Fitting a two-helix minibinder to a fasciclin domain

How can two short helices grip a surface that mixes aromatic rings, exposed backbone and charged side chains? Nonpolar groups must fit closely, while polar groups that give up water need new partners. Here the surface belongs to a fasciclin domain-containing protein from the FCB group of bacteria.

The target sequence is: MKIDTMFRTVLMVWVVSAFVACQQQTSAPEASASTAPTKGQSAVVDPDSKPHILQIALNSPDHTTLVKAVQAAGLEDVLTNAGPLTVFAPTNDAFAQLPEGTLDELLKPENKQTLARIIKFHAAPGKFTEDMLKDGMNLFMASGHYVKVEKKADGTYVHGAKIIGTVEASNGLIHVVDKVMLPPELQ

The 64-residue starting binder is: QPETEEELFRELRRHWGFVRRQMLEELERRGDPSLEEYRELYRRSARSFEFMYGLMLESFRARQ

Structure prediction before any mutation:
Amino acid sequence: MKIDTMFRTVLMVWVVSAFVACQQQTSAPEASASTAPTKGQSAVVDPDSKPHILQIALNSPDHTTLVKAVQAAGLEDVLTNAGPLTVFAPTNDAFAQLPEGTLDELLKPENKQTLARIIKFHAAPGKFTEDMLKDGMNLFMASGHYVKVEKKADGTYVHGAKIIGTVEASNGLIHVVDKVMLPPELQ
Amino acid sequence: QPETEEELFRELRRHWGFVRRQMLEELERRGDPSLEEYRELYRRSARSFEFMYGLMLESFRARQ
């Protein structure tokens, strides 16, 4: 009892001390903007100057529900990864089309794994502009599923969700969609 | 759909290689001015394969 507690406490202190020594050189935003006399050069040639997918979603009034879901699933790092990644981002109106109580249930901590699977079902490895999404194409999603692409007279559909807008990001692409896509095992 | 972890890895590797090659070839064929931006994006994506496999593997194992 006491010995086991002391072992875990000592190990934690040792690891924390190593991190403190390592992060002592990176702890503060000490790089004041005053050291950037060539700011135009960095902003012009640096592809990372664009906002990444998470930043775009955080600043979107139409995607507050998606952001909440990503945070509840603990998947922020999916949207900030180097990519390239294509995210099919349902609007708040798309989430409102789910059966009553469905979203509230998915947001519970005990449903975190199911929520994470749904979020991963909305992300595809690679950067797929709308014209690269061909009719009949099987798109491989981050959840390990294939979904069908359909090109109709009125637009492009992915797993039955219509693309209604597209936003470029530093680590990929966002296609705004009008429905939440659900994996077949959850339908 | 992949039925095993080995199939999942193989499908992702095939997909990743296909996506990189076909996208870059398409942009090059079109003369798209964003070609170098896409090349750079894919060049720095080496860690993204491992990251994507980890995401897929987590969900795959949860379904077992």

Every structure and outcome below is a prediction, with no measured affinity behind it. Each mutant is built from, and compared with, the best design so far, called the incumbent.

Does Leu27Pro damage binding to the target? It does; predicted binding suffers. Binder Leu27, in the first helix, rests against target Met132, whereas the mutant has no reliable docking position. Proline lacks the amide hydrogen that a helix needs, so it probably distorts the helix as well as removing that contact.

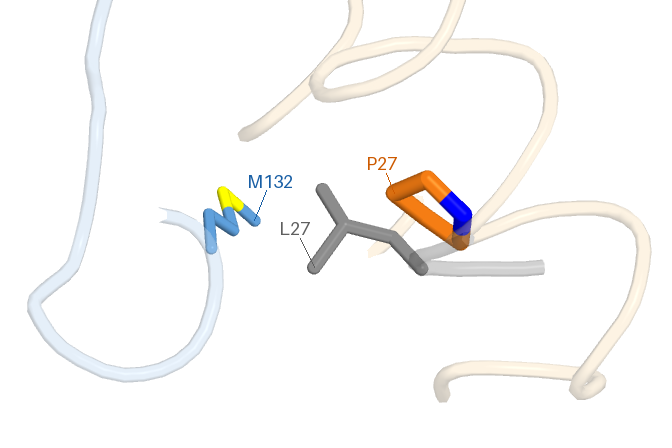
Leu27Pro beside target Met132, with the old side chain gray, the new one orange and the target blue. These views use one predicted model apiece and draw its polar contacts as dashes; a bond that most other predictions lack is treated as absent in the text.

A colleague thinks Phe51Arg binds more poorly than the incumbent; is that true? Yes, the prediction agrees. Binder Phe51, in the second helix, lies against target Asp77, Val78 and Asn81. Arginine might pair with the aspartate, yet no convincing complex forms, suggesting that this patch prefers a broad, uncharged ring.

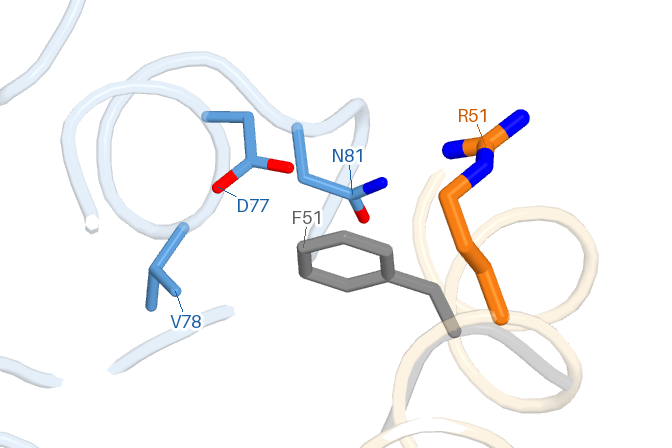
Phe51Arg beside target Asp77, Val78 and Asn81.

Weaker or stronger: the binder with Ser45Ala? Neither, as modelled, and the incumbent stays. Binder Ser45 only grazes target Gly83 and Pro84, and alanine makes no lasting contact. The binder shifts, with its Trp16 leaving target Pro84 and Pro125 and its Phe18 reaching Phe128 and Met132. The hydroxyl seems dispensable.

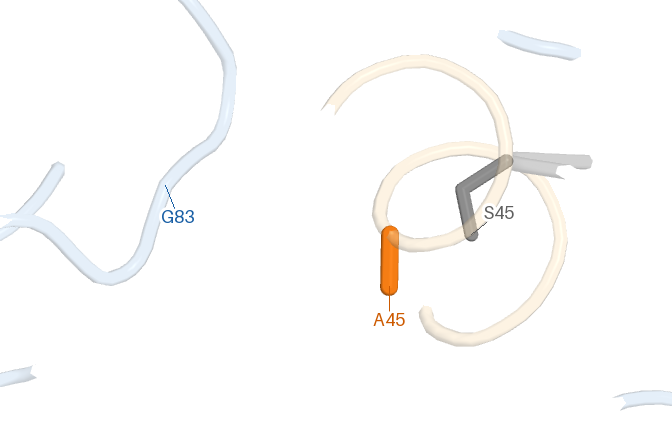
Ser45Ala beside target Gly83.

Does Met52Arg with Ser59Tyr hurt or help? It hurts predicted binding. In the binder's second helix, Met52 touches target Pro125 and Ser59 hydrogen-bonds to target Lys120. The mutant cannot be placed with confidence. A charge against proline or a bulky ring replacing a small hydroxyl could each be responsible.

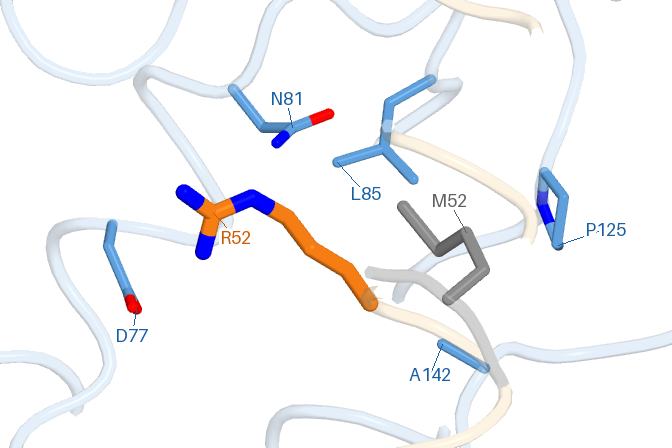
Met52Arg near target Leu85, Pro125 and Ala142.

Do Phe51Thr and Glu58Gln together damage binding? They do; computed binding falls, and the docking becomes uncertain. Threonine is too small to cover what binder Phe51 covers, and neutral glutamine cannot keep the salt bridge from binder Glu58 to target Lys120. Either loss may matter.

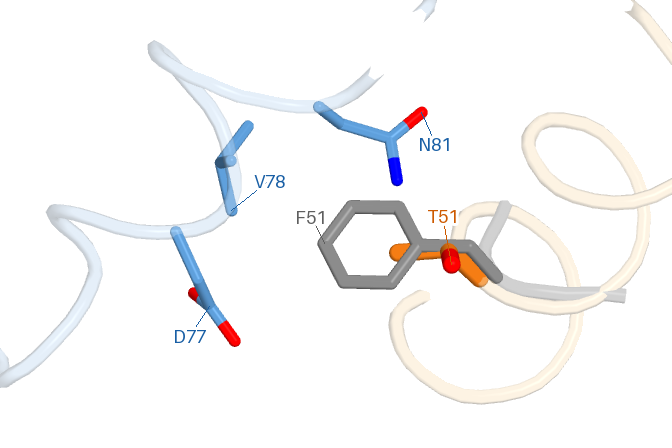
Phe51Thr beside target Asp77, Val78 and Asn81.

Is my colleague right that Trp16Leu binds more poorly? No, it is predicted to bind far more strongly and becomes the incumbent. Binder Trp16, in the first helix, presses on target Pro84 and Pro125, while leucine merely brushes Pro125. The binder resettles: its Phe18 meets target Phe128, Val19 meets Gly126, and Met23 moves from Met132 to Pro84, although salt bridges to target Asp131 and Lys50 break. The large indole may have obstructed a better fit.

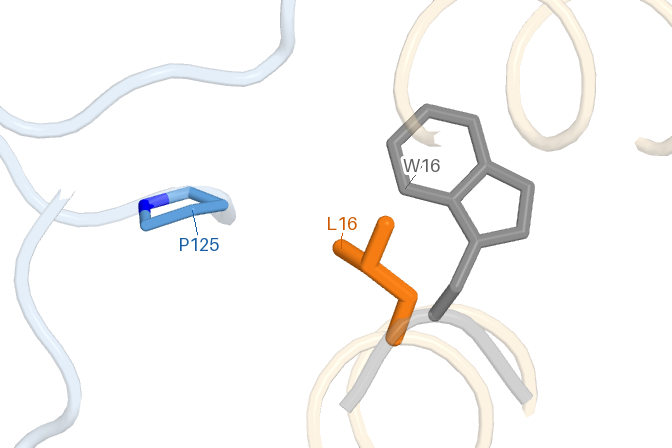
Trp16Leu beside target Pro125.

Weaker or stronger: the binder with Glu11Gln and Glu50Asp? Far weaker in the prediction. Binder Glu11 lies against target Phe140 and Tyr146 and hydrogen-bonds to the tyrosine, while binder Glu50 has no regular partner. The mutant finds no dependable position. An amide may accept that bond less well than a carboxylate, though aspartate at 50 could also unsettle the helix.

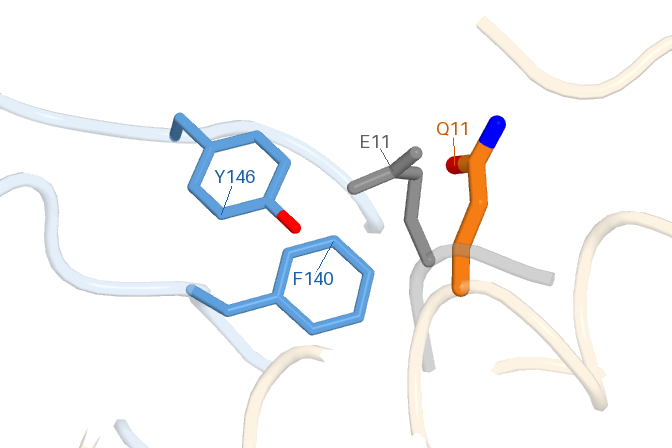
Glu11Gln beside target Phe140 and Tyr146.

Does Met56Leu hurt or help? It hurts modelled binding greatly. Binder Met56, in the second helix, reaches target Phe140, Ala142 and Gly144; leucine keeps the first two but misses Gly144. Binder Phe18 also leaves target Phe128, and the backbone hydrogen bond from binder Leu55 to target Lys120 disappears. The site appears to need methionine's slender, flexible shape.

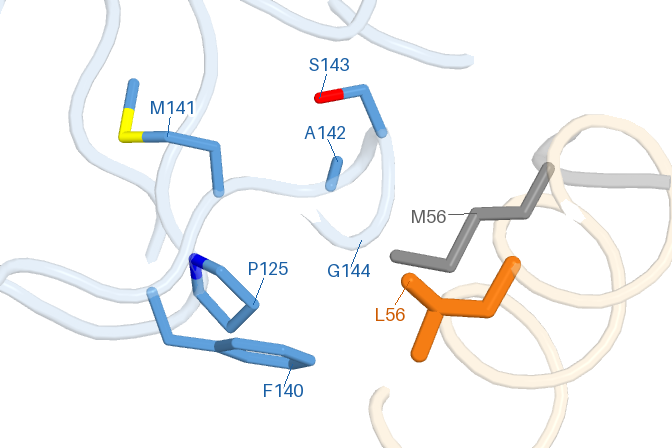
Met56Leu among target Phe140, Ala142 and Gly144.

Does His15Asn damage binding? It does; predicted binding suffers badly. Binder His15 hydrogen-bonds to the backbone of target Pro125 while its ring nestles against Pro125, Phe128 and Phe140. No trustworthy complex emerges with asparagine, which can donate a hydrogen bond but probably lacks the reach and ring surface for both jobs.

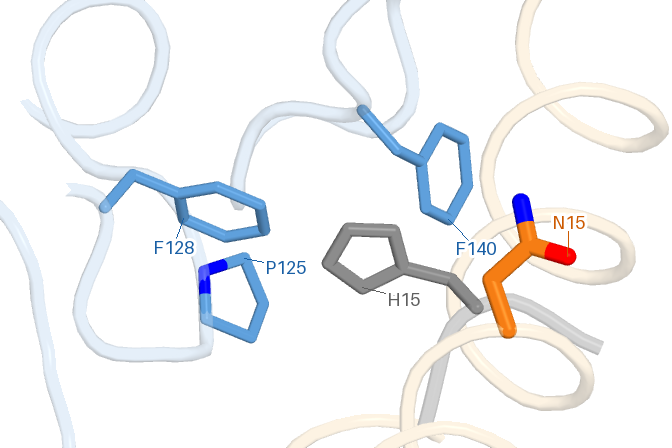
His15Asn among target Pro125, Phe128 and Phe140.

Does combining Tyr42Leu, Phe51Val and Arg63Leu weaken binding, as my colleague expects? Yes, severely, by the prediction. Binder Tyr42 has no steady contact in the incumbent, but valine removes the Phe51 ring. Leucine at 63 cannot reproduce arginine's hydrogen bond to target His145 or its salt bridge to Glu185. The docking turns unreliable, and the blame cannot be divided.

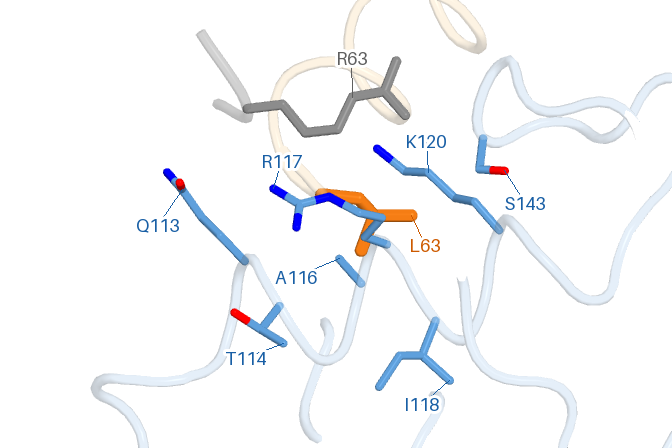
Arg63Leu near target Gln113, Arg117 and Ser143.

Weaker or stronger: the binder with Glu11Asp and Leu12Ala? Far stronger, as computed, and both substitutions enter the incumbent. Binder Asp11 keeps glutamate's contacts, including the hydrogen bond to target Tyr146, while Ala12 only skims the Phe140 that leucine leaned on. Binder Leu8 now reaches target Gly144, and Leu16 and Val19 settle on Pro125. Shorter side chains may let the first helix approach more closely, but neither substitution is tested alone.

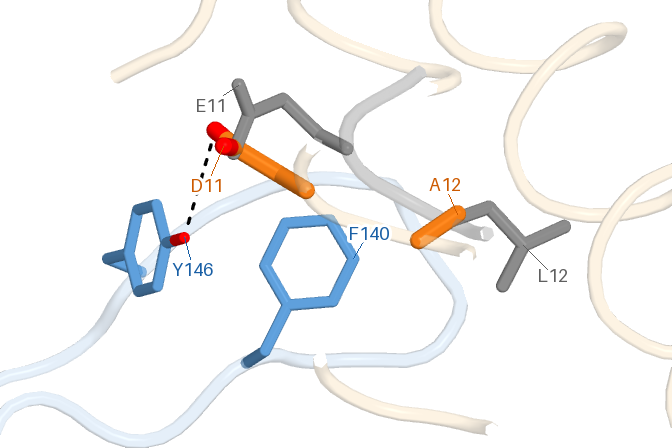
Glu11Asp and Leu12Ala beside target Phe140 and Tyr146.

Does Phe49Val with Met56Phe hurt or help? It hurts predicted binding greatly, leaving no well-defined complex. Binder Phe49 has no lasting target contact, whereas Met56 now fits among target Pro125, Phe140 and Ala142 through Gly144, with a backbone hydrogen bond to Ala142. A rigid ring may fit poorly there, as branched leucine seems to, though Phe49Val could contribute.

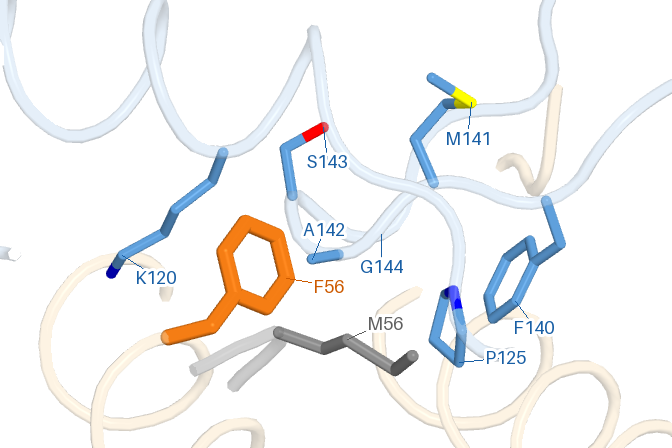
Met56Phe among target Pro125, Phe140, Ala142 and Gly144.

Do Phe9Tyr, Leu35Ala and Ser48Asp together damage binding? They don't; modelled binding improves, and all three join the incumbent. Binder Tyr9 grazes target Phe7, where phenylalanine had no steady contact. Binder position 35 still lacks a target partner, and position 48 still just skirts target Asn81 and Gly83. Binder Arg14 gains a hydrogen bond to target Tyr146, which may help, but these contacts single out no substitution.

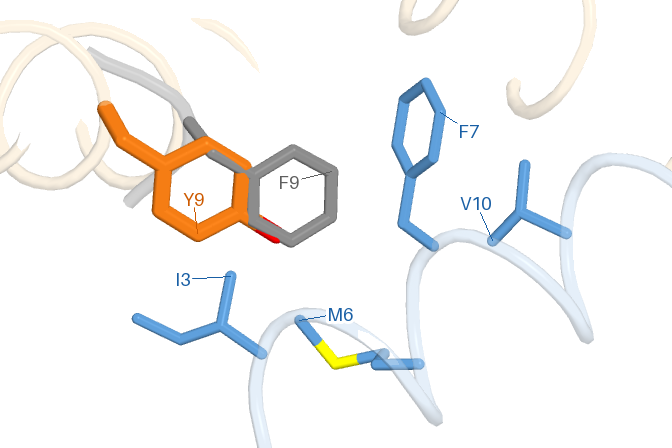
Phe9Tyr near target Met6, Phe7 and Val10.

Is my colleague right that Arg13Met binds more poorly? Yes, it is expected to bind far more poorly. Neither side chain at this first-helix position holds a steady target contact, so the cause is unclear. Elsewhere, binder Asp11 loses its hydrogen bond to target Tyr146, Ala62 leaves target Gln113, and Arg63 trades the Ser143 backbone for His145 and Arg117. The effect may be indirect.

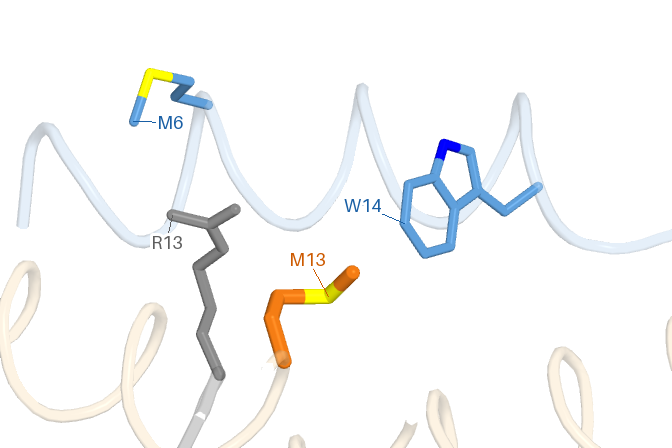
Arg13Met near target Met6 and Trp14.

Weaker or stronger: the binder with Tyr9Phe? Far weaker in the prediction, with no secure placement on the target. This reversal removes only a hydroxyl, so tyrosine seems to matter in the present design. Its faint contact with target Phe7 hardly explains why, especially since earlier incumbents dock with phenylalanine here.

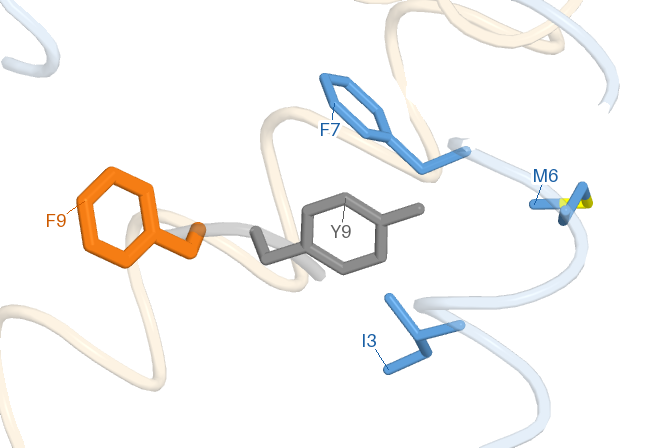
Tyr9Phe near target Ile3, Met6 and Phe7.

The best design carries Phe9Tyr, Glu11Asp, Leu12Ala, Trp16Leu, Leu35Ala and Ser48Asp. Its interface is modelled with confidence, and it is predicted to bind far better than the start.

Its sequence is: QPETEEELYRDARRHLGFVRRQMLEELERRGDPSAEEYRELYRRSARDFEFMYGLMLESFRARQ

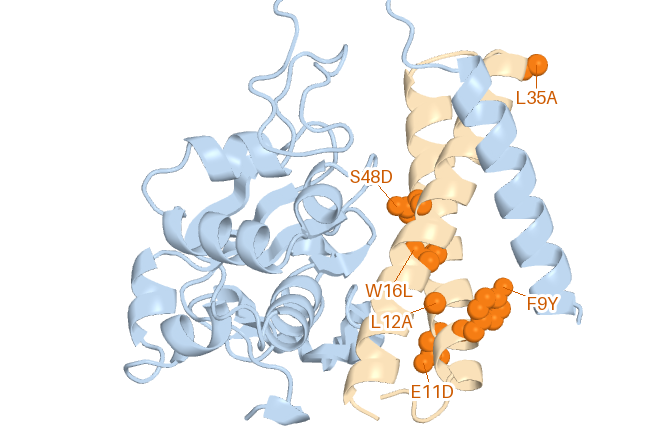
The final complex, with the target pale blue, the binder pale orange and the substituted side chains as orange spheres.

What does this target want from a binder? The predictions favor close packing around target Pro125, Phe128 and Phe140, using binder His15 for its ring and hydrogen bond, slender Met56, and leucine rather than tryptophan at 16. They favor binder Phe51 over target Asp77, Val78 and Asn81. With support only from combined substitutions, they favor a short acid at binder 11 facing target Tyr146, a small residue at 12, nonpolar Met52, Glu58 and Ser59 for target Lys120, and Arg63 near target His145.

They also favor keeping binder Tyr9 and Arg13, despite little direct contact. They argue against proline within the first helix, losing the ring at 15 or 51, and branched or bulky replacements at 56.